# A helical minibinder against ribosome maturation factor RimM

The surface of RimM covered by this binder was built largely from loops. An acidic loop with exposed hydrophobic side chains lay at one end, and a nonpolar patch bordered by a lysine-bearing loop lay at the other.

Target sequence: MEQYLRQLISIEFTDKKEVYTGFLIDYSDDWILLRNNPVDFILDGFVIIKNKNIERIYRDSDHEFTEKVIRLKGLKTNAKDIIPIKDFNSIISFLDKKYGVFQIAKKSAKSAYLGKLIKLNDEELIIDFLDTKGQFGGELSFNPEKIRVFEFDTDYINSLKLVALDHKK

Starting binder, 63 residues: MMTLEELEAELERIQDLMATVKREIKEAKEAGDTDGAAELRELLYSLRQMMIDTRIEIGKAEQ

This is the structural model for those sequences.
């Protein structure tokens, strides 16, 4: 992992159809933090990925070209804040305090969940679910051990946060 | 309101279209069509947002 710090990489899980691409900001024994690169030369939020069951981590000439363009455009490939990724509780506390709303994915690539923190203990993470219409009000409970991916500060998330705020007015 | 089966079919449709657009972007770049590539990149970004939206709907439907 250290050799990829500050470089654009792609990560594949062993059981997996999805590829995560982004600039490697930091990593721990359990988690990997990327500056999210979802499409060509676009940077959009951040992704935190469980450091387990990874099939491969790779960087090729396409990554090198994409990175060159991003750097020439002067886009910010790192984070302003130090993002704690040593353990699950530190991640959740940071996301709650700094961003409020975050996105979760489990092992399945078919589903995702968006919401804000209600409760966290050793057995469960409970969020106030934010739906695709920007409405809160659903509670969802997750086993912390089953969560594989967090996303935050993306355009999608920030757009729905604005809708949710507008509902309150 | 879409059923879970309809949502999963929609997700697959969006992912197939994203794969096609990715291929078209590569072809446009190889042909030197920078404006065409940029338009396709915007389309791919929009499809990605639709994909995320559909995944969240699937998550809700599974509850």
């Amino acid at each position: 992992m250290e050799q990829y710090l500050r470089q654009l990489i792609s990560i594949e899980f062993t059981d997996k159809k999805e590829v995560y691409t982004g600039f490697l900001i930091d990593y721990s024994d359990d988690w990997i933090l990327l500056r999210n690169n979802p499409v060509d030369f676009i940077l959009d939020g951040f992704v935190i990925i469980k450091n387990k069951n990874i099939e491969r981590i790779y960087r090729d000439s396409d990554h090198e070209f994409t990175e060159k363009v991003i750097r020439l455009k002067g886009l910010k490939t790192n984070a302003k804040d130090i993002i704690p990724i040593k353990d699950f509780n530190s991640i959740i506390s940071f996301l709650d305090k700094k961003y409020g709303v975050f996105q979760i994915a489990k092992k399945s690539a078919k589903s995702a969940y968006l919401g804000k923190l209600i409760k966290l203990n050793d057995e469960e993470l409970i969020i106030d679910f934010l739906d695709t219409k920007g409405q809160f009000g659903g509670e969802l409970s997750f086993n912390p051990e089953k969560i594989r991916v967090f996303e935050f500060d993306t355009d999608y998330i920030n757009s729905l946060k604005l809708v949710a705020l507008d509902h309150k007015k | 309101m879409m059923t879970l089966e309809e949502l999963e079919a929609e997700l697959e449709r969006i992912q197939d279209l994203m794969a096609t657009v990715k291929r078209e972007i590569k072809e446009a770049k190889e042909a030197g069509d920078t404006d065409g590539a940029a338009e396709l990149r915007e389309l791919l970004y929009s499809l990605r947002q639709m994909m995320i939206d559909t995944r969240i709907e699937i998550g809700k439907a599974e509850q």

All structures and outcomes described here were predicted by computation, and none was measured.

The binder's second helix made most of the contacts. Its R41, L44, Y45 and R48 faced the target's P38–D44 stretch, its R55 ran along the target's A109–A112 loop, and its I56 sat among target A112, L114, F129, T132 and Y156. Each variant was made from and compared with the current lead, initially the starting design.

1. R41K, Y45H and E57K, all in the second helix, gave a poorer predicted binder. K41 kept the salt bridge to target D40 but lost arginine's packing across target V39–F41. H45 gave up the contact with target I42 and the hydrogen bond to target D155, and K57 no longer hydrogen-bonded to target T132. Any of these losses could have contributed.

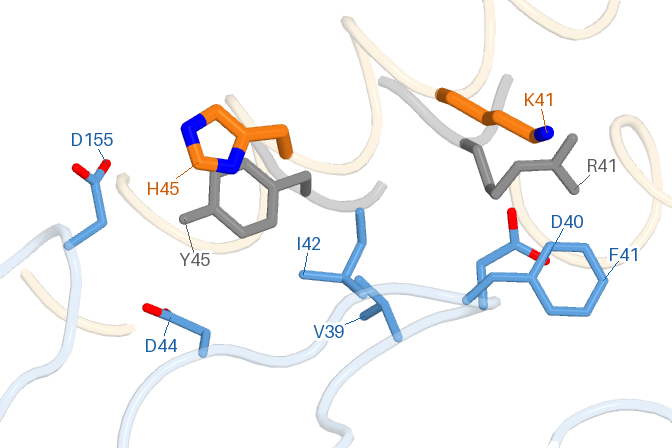
R41K and Y45H near target D40, I42 and D155, with old side chains gray, new ones orange and target residues blue. Each close-up shows one of several predicted models, with close polar atoms joined by dashes; the discussion ignores those that don't recur across predictions.

2. E8Q, D53Y and I58Y left predicted binding about the same, and were not kept. On the first helix, Q8 gained a hydrogen bond to target K110. Y53 lost its contacts with target Y156, and Y58 lost touch with target S111. The gains and losses may have offset one another.

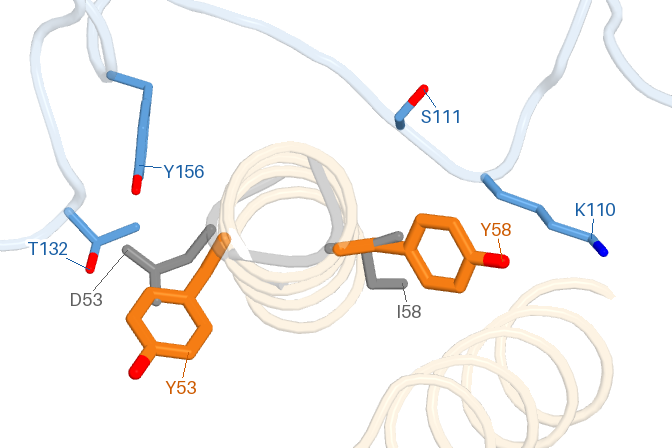
D53Y and I58Y beside target K110, S111, T132 and Y156.

3. With R41K, R55L and G59F, the design was far less likely to bind, by the model. No reliable complex emerged. In the lead, R55 paired with target E18 and hydrogen-bonded to the backbone of target A109 and S111, which a leucine side chain cannot do. Phenylalanine may also have crowded the space beside target Y113.

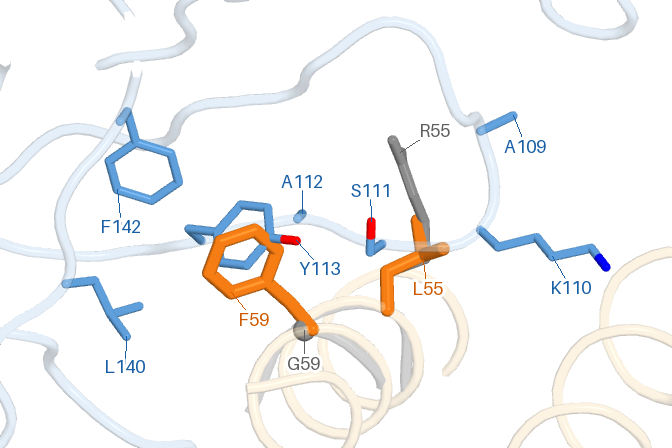
R55L and G59F, laid onto the lead's pose, near target A109–Y113.

4. E8L, L44N and R55E were predicted to weaken binding. L8 rested against target K110, but N44 largely lost leucine's hold on target V39. E55 retained the main-chain hydrogen bond to target A112 while losing arginine's other polar contacts. Placing a negative charge near target E18 was a plausible further cost.

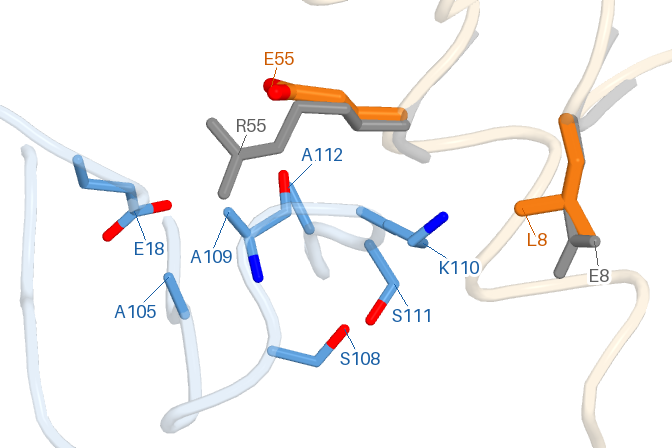
R55E and E8L with target E18 and S108–A112.

5. Combining R48L, R55Y and E57T produced a much poorer predicted binder, which could not be placed on the target with confidence. The substitutions removed the arginines that had paired with target D44, E151 and E18. Lost charge complementarity was a possible cause, though no single substitution could be blamed.

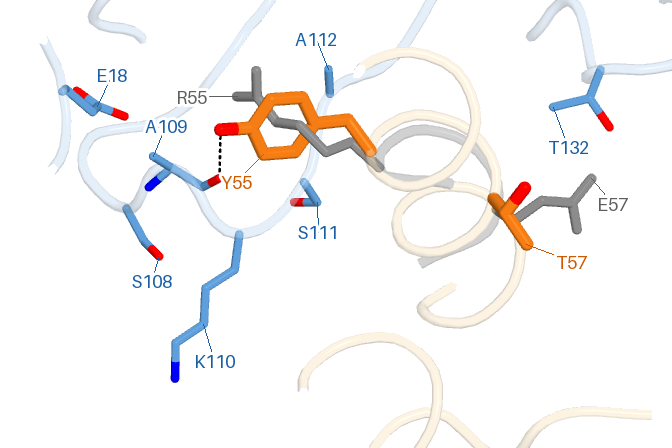
R55Y and E57T with target E18, S108–A112 and T132.

6. L11E, R55Y and E57R were predicted to weaken binding greatly. Y55 still lay along target K110–A112, but lacked arginine's salt bridge and side-chain hydrogen bonds. R57 lost the hydrogen bond to target T132. A new salt bridge from E11 to target K110 did not compensate, suggesting that bulk alone at position 55 was insufficient.

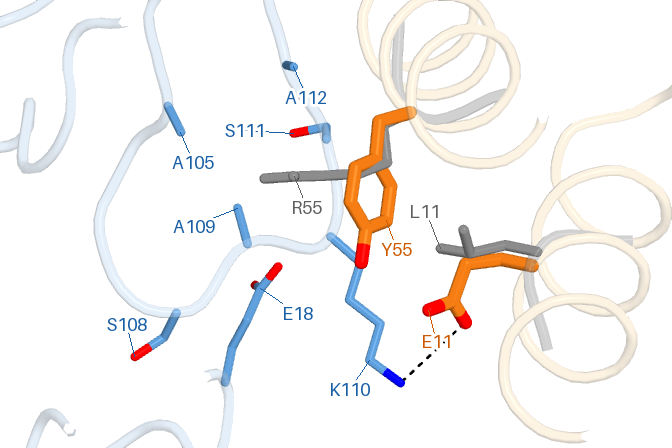
R55Y and L11E near target E18 and A109–A112.

7. The variant carrying L11M, R41K and E62K was less likely to bind, by the model. M11 met target K110 as leucine had, while K62 lost the hydrogen bond to target Y113. K41 again held target D40 but not target V39 or F41, hinting that arginine's broad, flat end suited this loop better.

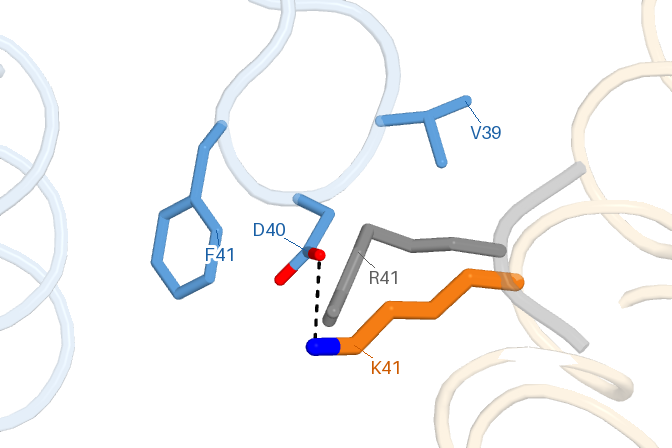
R41K against target V39, D40 and F41.

8. R48L, E57K and E62D made no appreciable difference to predicted binding, so the lead stood. L48 stayed against target P38 without the salt bridges to target D44 and E151. K57 and D62 lost hydrogen bonds to target T132 and Y113, respectively. These polar contacts appeared dispensable here, which pointed toward R55Y as the likelier liability in variant 5.

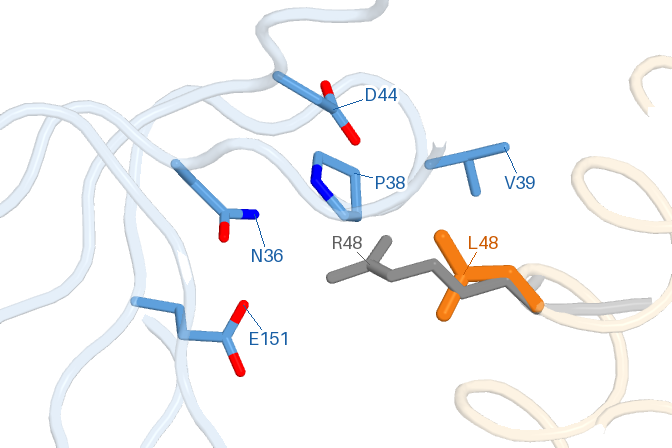
R48L near target P38, D44 and E151.

9. Y45N, I56D and I58T yielded a far poorer predicted binder, with no dependable binding geometry. All three replaced packing side chains with smaller, more polar ones. Aspartate at 56 seemed especially unsuitable, because burying a charge beside target L114 and F129 would strip it of water.

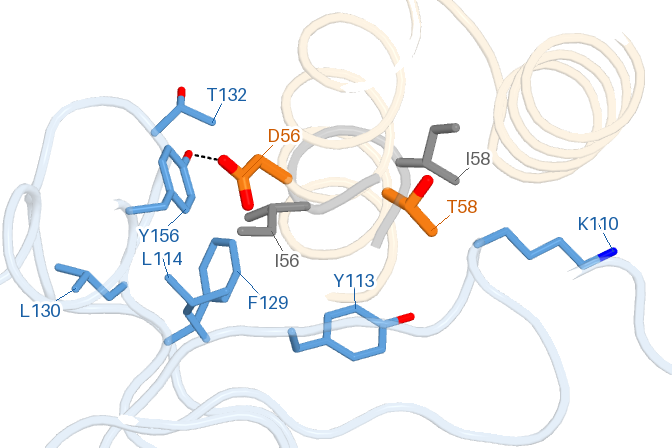
I56D and I58T with target K110, L114, F129 and Y156.

10. By the model, Y45Q, R55N and I56N made binding much less likely. The binder's placement was again uncertain. Asparagine was probably too short to reproduce R55's bonds to the target and too polar to replace I56, while glutamine lacked the ring that had covered target I42.

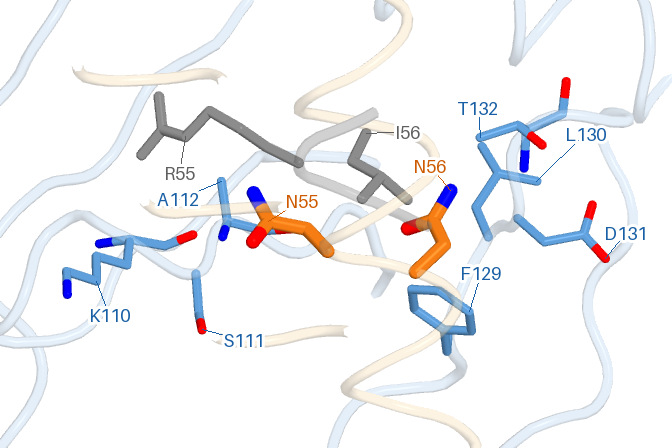
R55N and I56N with target K110–A112 and F129–T132.

11. E8D, D53Y and E57G were predicted to weaken binding sharply. D8, like glutamate, only grazed target K110. Y53 lost target Y156, G57 nearly let go of target T132, and binder R55 lost its bond to the target S111 backbone. Since D53Y had been tolerated in variant 2, the cost may have come from combined losses on adjacent helical turns.

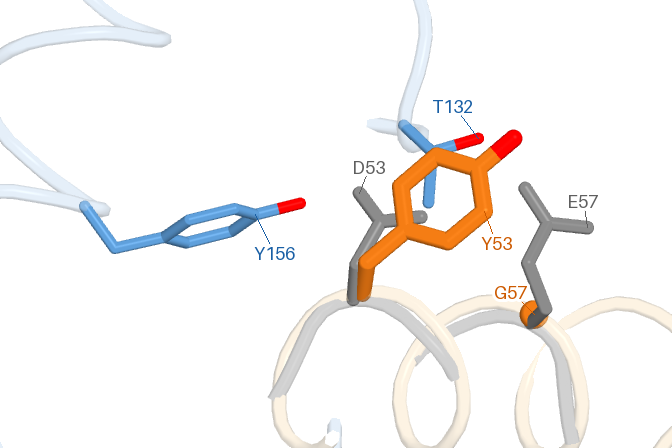
D53Y and E57G beside target T132 and Y156.

12. K29R, E57G and K60L gave a predicted binder on a par with the lead, and were set aside. R29 lost the salt bridge to target D40, and L60 lost the one to target D131 while remaining against target F129. G57 again scarcely reached target T132, so glycine alone seemed unlikely to explain the previous result.

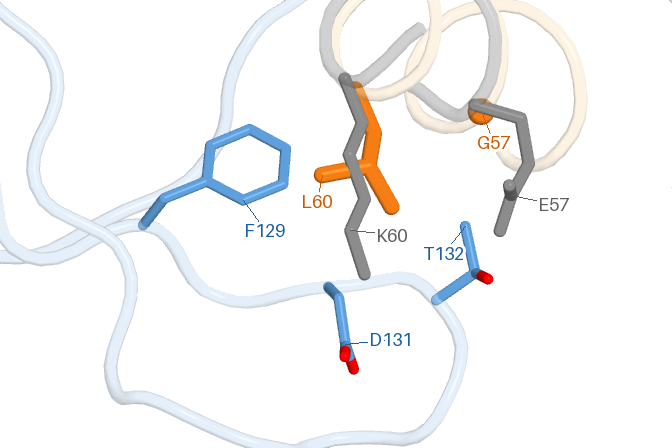
K60L and E57G near target F129, D131 and T132.

13. I52M, D53N and E57Y made a much poorer predicted binder. Yet all three positions kept their contacts with target T132 or Y156. Nearby, binder I56 exchanged target L114 for target Y113, and binder R55 lost its bond to target S111. These modest shifts did not explain so large a decline.

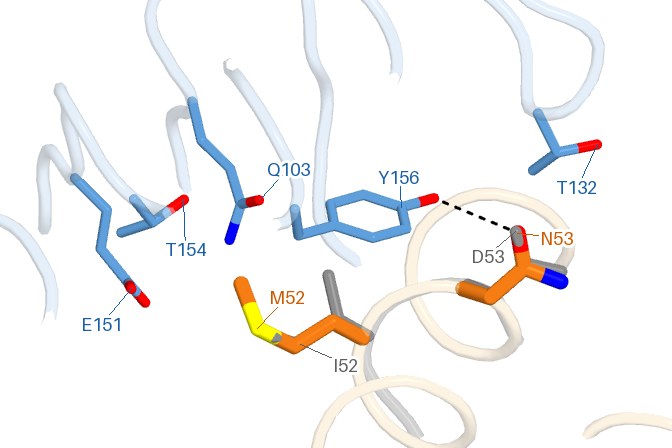
D53N and I52M near target T132, T154 and Y156.

14. With I56H, E62R and Q63R, binding was predicted to weaken greatly. H56 formed hydrogen bonds to target Y156 and the target L130 backbone, but lost contact with target A112. R62 lost the bond to target Y113, while R63 stayed against target L140. A polar ring may have fitted the nonpolar patch poorly despite its new bonds, although the arginines could have shared the blame.

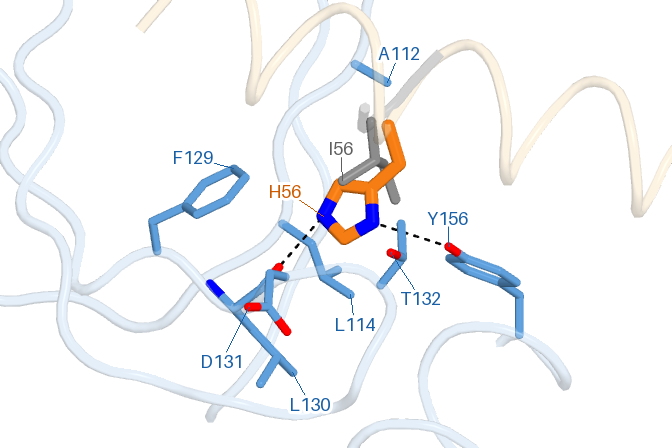
I56H among target A112, L114, F129, L130 and Y156.

15. K29R, L44H and M51R gave a better predicted binder, which became the current lead. M51 had made no consistent contact, whereas R51 formed a salt bridge with target E18, taking over from binder R55. R29 kept the pairing with target D40 and added packing against target F41, and H44 remained on target V39. Recruiting position 51 plausibly helped, but the first helix also gained contacts with target V39, D40 and K110.

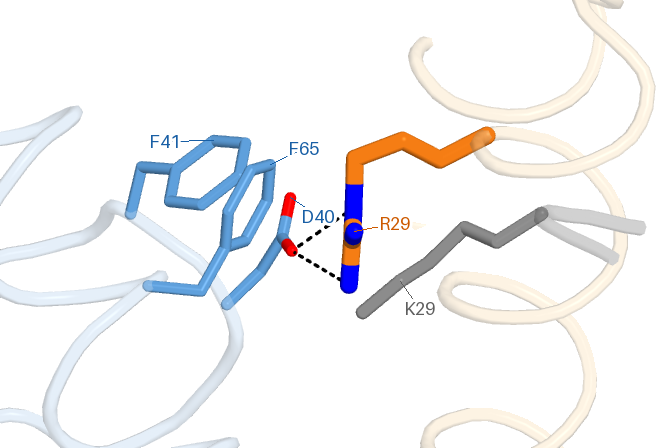
K29R near target D40, F41 and F65.

16. Added to that lead, R48Y, D53H and G59A were predicted to strengthen binding, and all were kept. Where R48 had rested only on target P38, Y48 also packed against and hydrogen-bonded to target D44. H53 preserved the contacts with target T132 and Y156. The methyl group of A59 reached target Y113 and F129, and alanine also favors a helix more than glycine does. Closer packing may have outweighed the loss of binder R29's salt bridge to target D40.

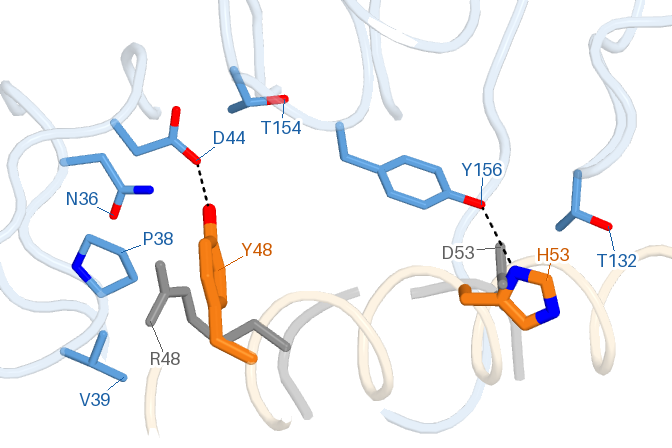
R48Y and D53H with target P38, D44, T132 and Y156.

Variant 16 was the best design overall and a far better predicted binder than the start, with a confidently modelled interface. It carried K29R, L44H, R48Y, M51R, D53H and G59A.

Final binder: MMTLEELEAELERIQDLMATVKREIKEAREAGDTDGAAELRELHYSLYQMRIHTRIEIAKAEQ

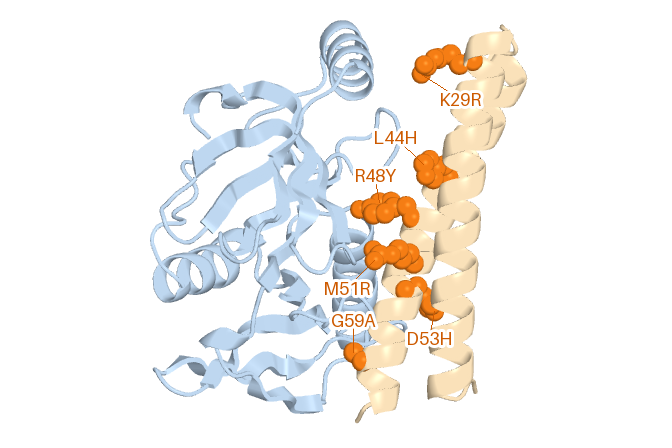
The final complex, with the target pale blue, the binder pale orange and side chains changed from the start as orange spheres.

The predictions favored a helix that presented arginine at 55 to the backbone of the target's A109–A112 loop, and isoleucine at 56 to the nonpolar patch around target F129. Every variant that replaced either fared worse, though always alongside other substitutions. At the target's acidic loop, they favored binder side chains that combined broad packing surfaces with polar groups: R41, H44, Y45 and Y48. The best design also offered R51 to target E18, H53 to target Y156 and the small A59 to target Y113 and F129, although these arrived in groups and none could be credited alone.

The predictions argued against polar or charged residues at 56, uncharged or acidic replacements at 55, and probably lysine at 41 or smaller polar residues at 45. Changing 53 and 57 together also fared badly. Salt bridges from binder positions 29, 48 and 60, by contrast, could be given up without an evident predicted cost.